# Nanobody binding to a deazaflavin-dependent oxidoreductase

This site asks a binder to fit a chemically mixed surface, where acidic and basic side chains lie among aromatic rings and exposed backbone. Any polar group that gives up its water needs a new partner, and any nonpolar group needs a surface of matching shape. The target is a nitroreductase family deazaflavin-dependent oxidoreductase from Pseudomonadota, possibly one domain of the full protein.

Target sequence: MIFLLRSPLHGLWSDSLMLITFKGRKSGKNFTTPVRYIQTDGTVRCFTGSENQWWRNLRGGANVVLRIRGKDRPYKAVAIDTNPEEVKKWLAYYLELFPQDAAYHDIKLNKDKAPLEGDLERASHEAIAVVADLPGGSHGDDD

Starting nanobody: EVQLVESGGGVVQPGGSLRLSCVASRITLGAVRVAWYRQTPGNQRDWLATILTNGGTYYADSVKGRFTVSRDNAKNTVYLQMNSLRPEDTALYYCRDLNYGYWGQGTLVTVSS

Structure prediction before any mutation:
Amino acid sequence: MIFLLRSPLHGLWSDSLMLITFKGRKSGKNFTTPVRYIQTDGTVRCFTGSENQWWRNLRGGANVVLRIRGKDRPYKAVAIDTNPEEVKKWLAYYLELFPQDAAYHDIKLNKDKAPLEGDLERASHEAIAVVADLPGGSHGDDD
Amino acid sequence: EVQLVESGGGVVQPGGSLRLSCVASRITLGAVRVAWYRQTPGNQRDWLATILTNGGTYYADSVKGRFTVSRDNAKNTVYLQMNSLRPEDTALYYCRDLNYGYWGQGTLVTVSS
């Protein structure tokens, strides 16, 4: 996966995957992992289970490099663990786009491919949302 | 080494109450999300309640109105107050740190006449 996302053939695999590169807190070394993402108004979001340790490097915010559609750009990313209603909103939207990922969150889908509400509520507390924005307020703040 | 230790389980009659405690060492419970789960034999653990670092609380429908989660940061302790207990609440109860994934070993609650 990582090899193909770094190649000029990246568009042949999926526009829904990115590479996130971050510095490990213990070692200081760079680590890279593939993850499915959504992007709205310049903000990139992805979700992971708390058992995956990579998000811990982002709890207080961190500079990361995101490789999206074959291009590396710096972002400021933070792991969100204090707003389950926002996590629920964006996780629900994410699963509308990628219902195949419901199983990673132990979410059952009904016959209409919508998440069962109780599973979605639980998952919003267990999942870690990672939210990334471009540094320096790319929105042109006039101050 | 991080430890979470549940206590306060026991035998209680239907309609009774118990208060469970989750005491932590080598992790600050006020700095993490903490949740309670329960497990019956042959089943996976069911989520019951969560308390966030900002004090916000959330409950599964099966326990809403009967169970209350709270935290005492001075004692590094999270509580589960269980009221109006039913036989179906009989289970092994666990606390979990949702930021690092540590589990306690569990405390048994038995609701029977």

All structures and effects here come from computational assessment of the interface, not from experiments. Numbering is sequential along each chain and follows no antibody scheme. Changes are always in the nanobody, and the residues they contact belong to the target. Each variant is compared with the parent, the best design up to that point.

## Around the target's H125

The first variant combines T50L in CDR2 with R96T in CDR3. T50 rests against H125, on a target helix, while R96 has no consistent partner. The variant ranks lower and cannot be placed reliably on the target. Leucine may be too bulky here, but the two effects cannot be separated.

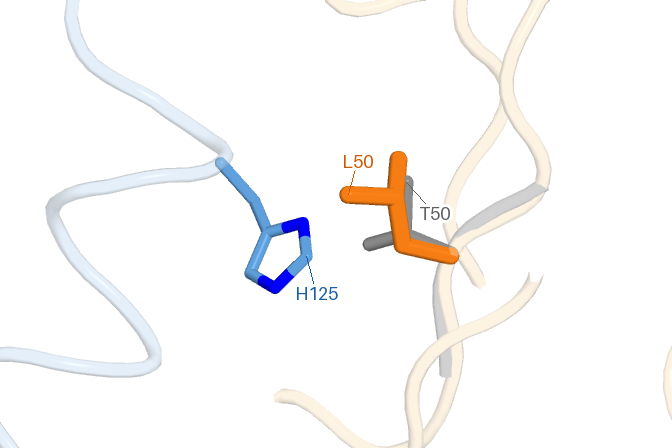
T50L beside target H125, with the variant laid onto the parent's pose; in close-ups the old side chain is gray, the new one orange and the target's residues blue. Here and below, any dashes link polar atoms that lie close in one sampled model; the text counts only contacts that most of the models share.

T50E alone puts a longer, charged side chain in place of the threonine against H125. Predicted binding is worse, and the pose is uncertain. A space suited to threonine may not accommodate the extra length.

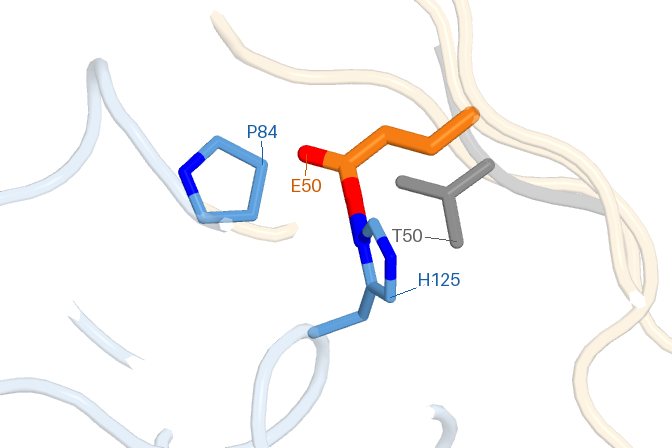
T50E with target P84 and H125.

In CDR3, L98Y replaces a leucine that only grazes S50 and H125. This variant ranks lower, with no dependable pose. Light contact may not mean there is room for a rigid ring.

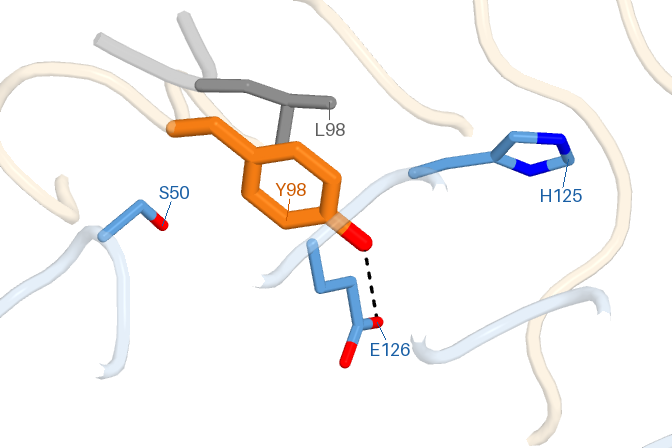
L98Y with target S50, H125 and E126.

## CDR2 and the target's T82 and P84

L52P changes the leucine lying against T82, in a target loop, and P84, in a helix. The variant is predicted to bind worse, and its placement is unresolved. Proline probably covers less of this patch and may strain the CDR2 backbone.

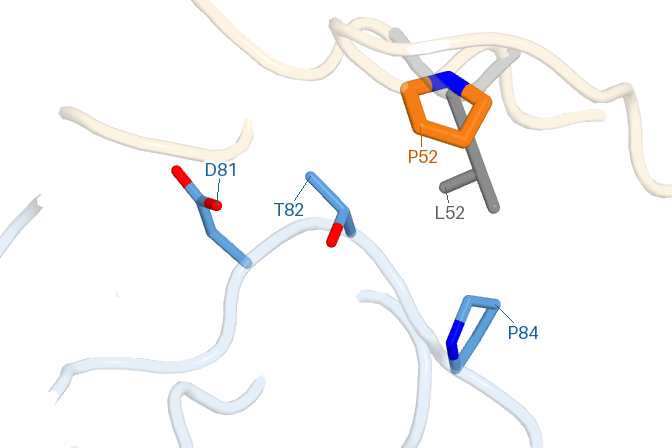
L52P with target D81, T82 and P84.

L52F gives the same leucine's place over T82 and P84 to an aromatic ring. It ranks far higher and becomes the parent. F52 keeps these contacts and also reaches H125. Elsewhere in the binder, T50 gains a hydrogen bond to H125, R33 gains one to the A127 backbone, and framework Y37 settles against E126. The flat ring likely fills the space between proline and histidine, helping its neighbours seat.

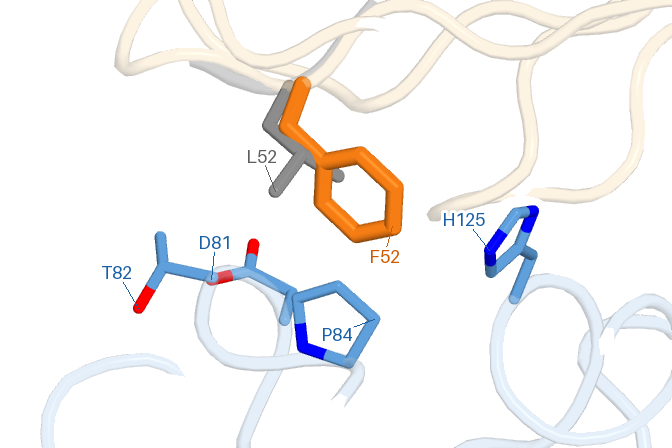
L52F with target D81, T82, P84 and H125.

The next variant pairs T53H with R96T. Binder T53 just brushes T82, while R96 in this parent makes a hydrogen bond to S50 and a salt bridge with E51. The pair ranks far lower and yields no trustworthy pose. Losing the arginine's polar contacts could be responsible, as could crowding by histidine.

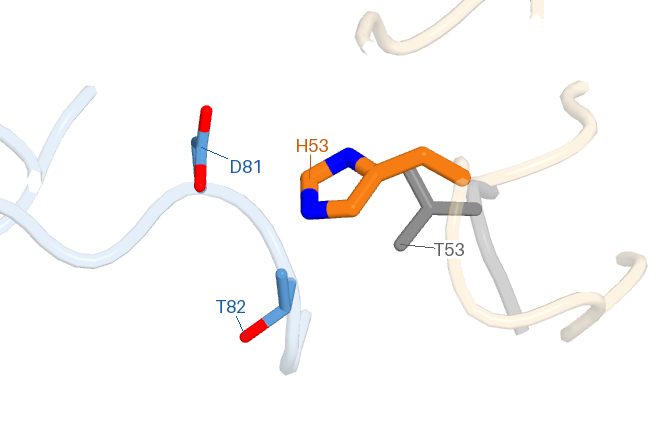
T53H with target D81 and T82.

## The CDR loops along the target's R56, D81 and H125

N99Y replaces a CDR3 asparagine that touches and hydrogen-bonds to D81. The ranking is essentially unchanged, so the parent stays. Y99 lies against W55, R56 and R59, and its backbone hydrogen-bonds to R56. Binder R33 and L98 gain bonds to S50, and F52 meets D81. However, R33 loses its A127 bond, Y37 its packing with E126, and Y100 its backbone bond to R56. Gains and losses appear to cancel.

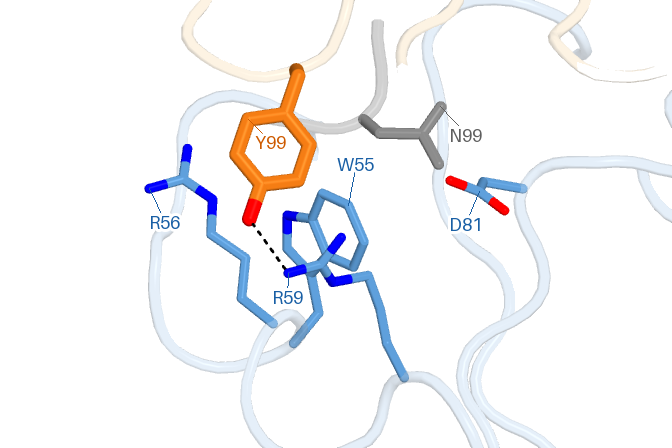
N99Y with target W55, R56, R59 and D81.

In CDR1, R33K changes an arginine that lies against D81 and hydrogen-bonds to the backbone of H125 and A127. It ranks about level with the parent and is not kept. K33 retains only the H125 bond, suggesting that a flexible, positive side chain reaching this backbone is enough.

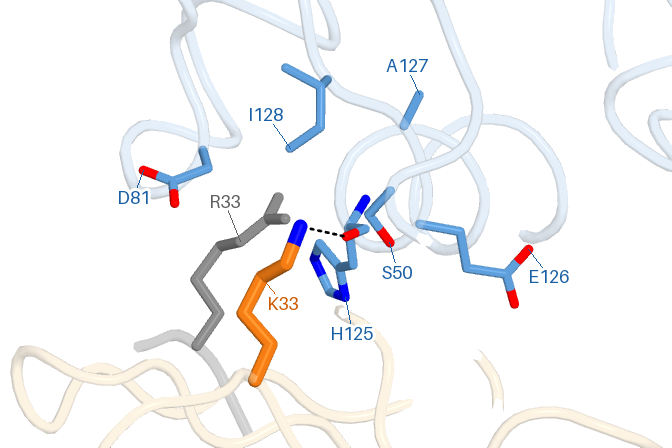
R33K with target S50, D81, H125, E126, A127 and I128.

F52W enlarges the ring that touches T82, P84 and H125. The variant is predicted to bind far worse and has no reliable placement. Tryptophan probably overfills a space that phenylalanine fits.

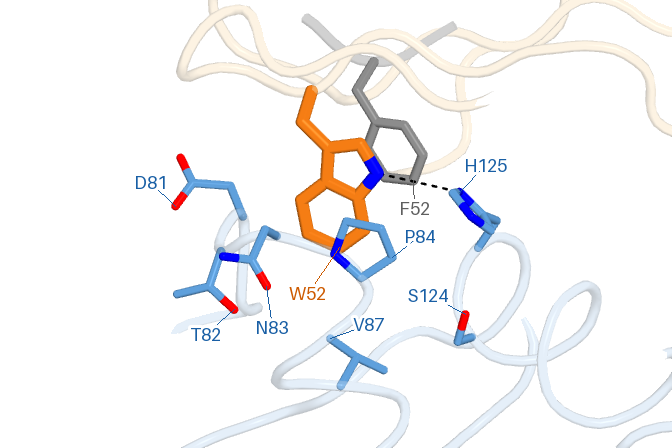
F52W with target D81, T82, N83, P84, V87, S124 and H125.

Y100S shortens a CDR3 residue that lies against R56 and R59, hydrogen-bonding to R59 and, through its backbone, to R56. This ranks higher and is carried forward. S100 shows only a backbone hydrogen bond to target Q53. The contacts do not explain the gain, though a smaller residue may let the loop settle more easily.

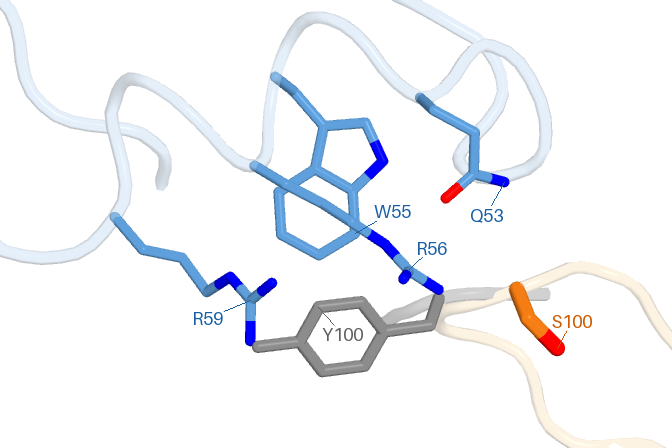
Y100S with target Q53, W55, R56 and R59.

N99Y returns, now beside S100. Here N99 touches W55 and hydrogen-bonds to D81 and, through its backbone, to R56. The variant ranks far lower. Y99 again meets W55, R56 and R59 and keeps the backbone bond, but the D81 bond is gone and binder L98 leaves H125. With less gained elsewhere than before, these losses may go uncompensated.

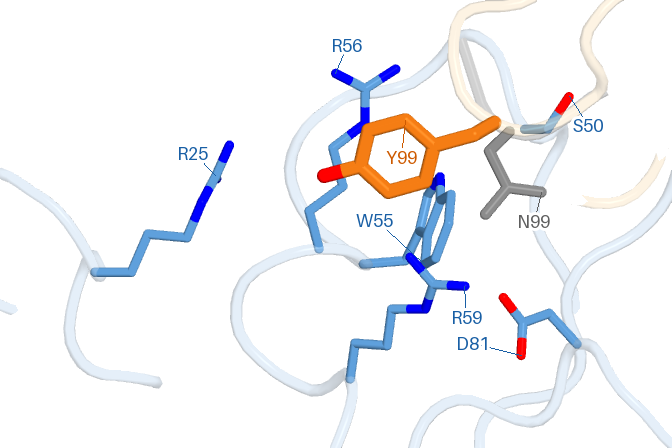
N99Y with target R25, S50, W55, R56, R59 and D81.

T50Q lengthens the threonine that now both touches and hydrogen-bonds to H125. Predicted binding is far worse, with no clear pose. Nonpolar, acidic and neutral polar replacements are all larger than threonine, so size seems the likeliest shared problem.

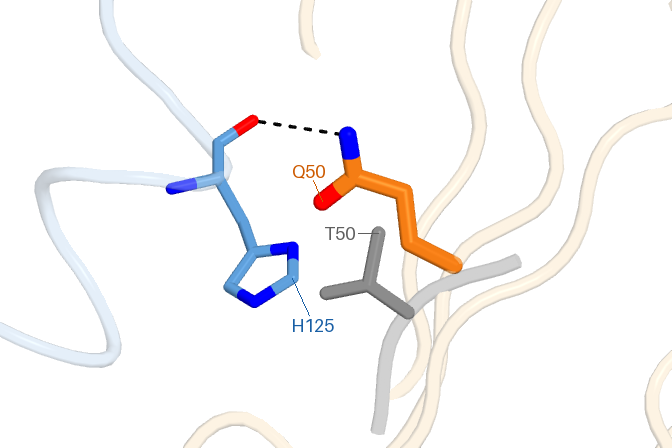
T50Q with target H125.

R33H and F52Y come together. R33 contacts D81 and the H125 and A127 backbone, while F52 covers T82, P84 and H125. The variant ranks far lower, and its position on the target is uncertain. Histidine lacks arginine's reach and tyrosine adds a hydroxyl to a seemingly snug site, so either could be the cause.

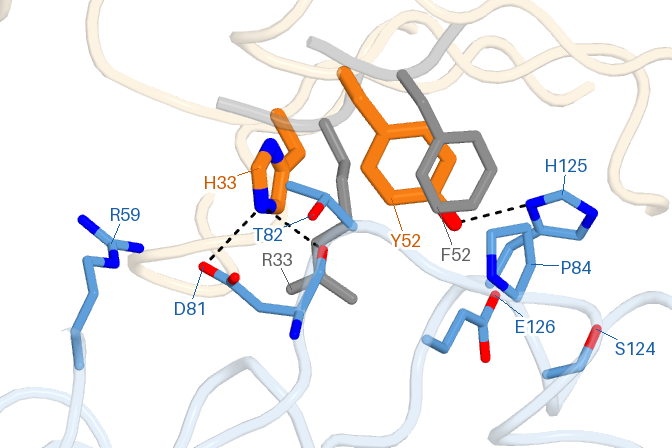
R33H and F52Y with target R59, D81, T82, P84, S124, H125 and E126.

R33Y alone puts a ring where the arginine meets D81 and the H125 and A127 backbone. It is predicted to bind far worse and finds no convincing pose. Given that lysine is tolerated, the position probably needs positive charge, flexibility or both.

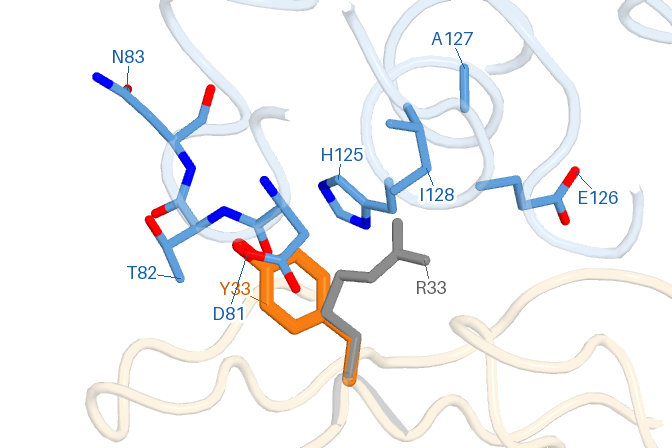
R33Y, laid onto the parent's pose, with target D81, T82, N83, H125, E126, A127 and I128.

## CDR2, CDR1 and CDR3 across the site

Y58H in CDR2 is combined with G101H in CDR3. Y58 rests on P84 and H125, and G101 has no regular partner. Together they rank far lower. H58 keeps the same partners and H101 meets E51, so the contacts offer no clear explanation, and neither change can be singled out.

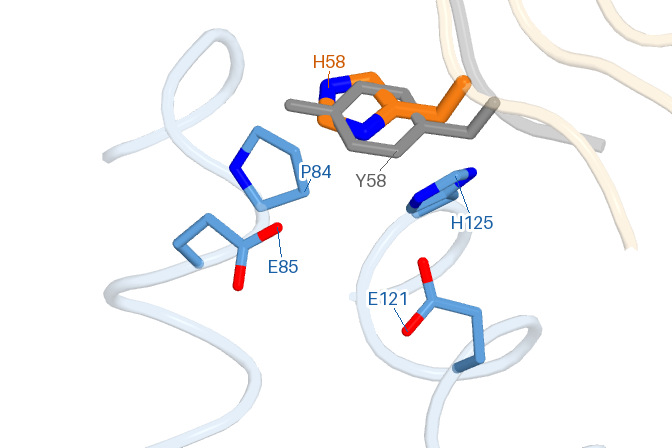
Y58H with target P84, E85, E121 and H125.

Another variant joins R33K and N99Y. Both old residues contact D81, with R33 also bonding to the H125 and A127 backbone and N99 reaching W55 and R56. The pair ranks higher and becomes the parent. K33 forms a salt bridge with D81 and hydrogen bonds to S50 and the H125 backbone. Y99 lies against S50, W55 and D81, hydrogen-bonds to D81 and keeps the backbone bond to R56.

The same parent fares far worse with N99Y alone, so the tyrosine's effect depends on position 33. The slimmer lysine may leave room for the ring to turn toward D81. R33K alone is untested in this background.

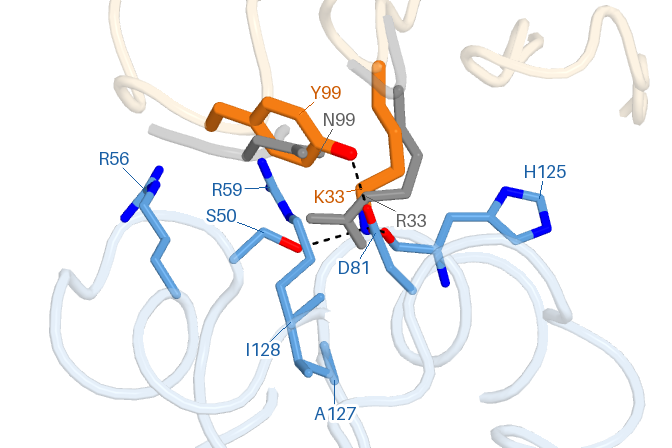
N99Y and R33K with target S50, R56, R59, D81, H125, A127 and I128.

G101S adds a small side chain where CDR3 grazes E51. The variant is predicted to bind better and is kept. S101 still only skims E51, and binder R96 loses a salt bridge with E126, so the contacts do not account for the gain. Serine might make the loop less floppy.

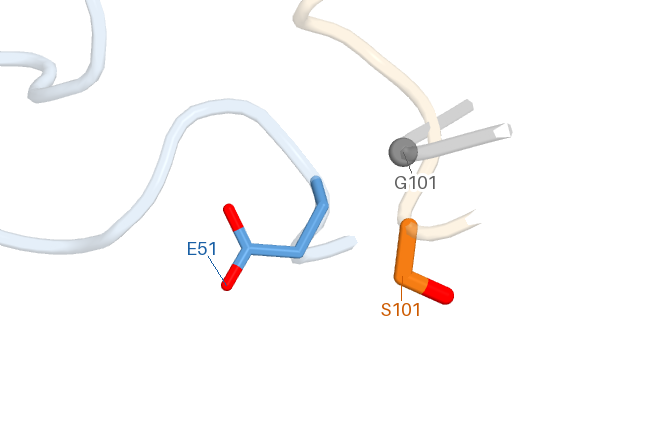
G101S with target E51.

## The resulting interface

The best design carries R33K, L52F, N99Y, Y100S and G101S. It ranks far higher than the starting nanobody, and its interface is predicted with confidence.

Final nanobody: EVQLVESGGGVVQPGGSLRLSCVASRITLGAVKVAWYRQTPGNQRDWLATIFTNGGTYYADSVKGRFTVSRDNAKNTVYLQMNSLRPEDTALYYCRDLYSSYWGQGTLVTVSS

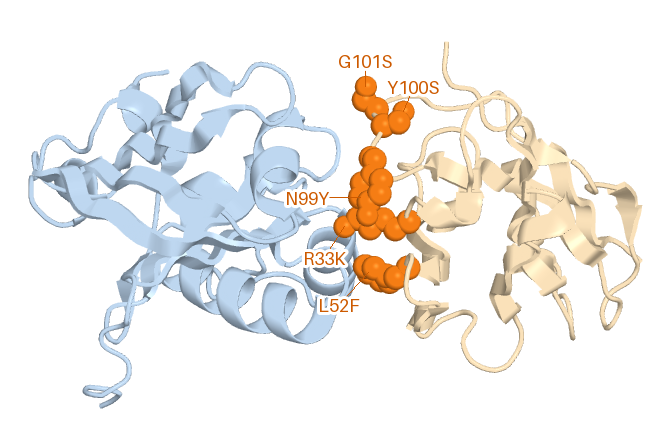
The whole final complex, with the target pale blue, the binder pale orange and side chains that differ from the start as orange spheres.

## What the target wants

The predictions favor a binder that closely surrounds the target's H125. Binder T50 supplies a short hydrogen-bonding side chain, while W47, F52, Y58 and L98 provide packing. Phenylalanine is the favored fit at 52, spanning the target's T82, P84 and H125. The framework contributes too, with W47 also against E121 and R122, Y37 hydrogen-bonded to E126, and Q44 to K108.

At the target's D81, the predictions favor a flexible, positive side chain at binder position 33, best as lysine paired with Y99, whose ring also reaches the target's S50 and W55. Serine is preferred at binder positions 100 and 101, despite making little direct contact.

The predictions argue against longer side chains at 50, proline or tryptophan at 52, tyrosine at 33 or 98, and Y99 combined with R33 and S100. R96T, T53H, R33H, F52Y, Y58H and G101H appear only in lower-ranking pairs, so their individual effects remain unknown.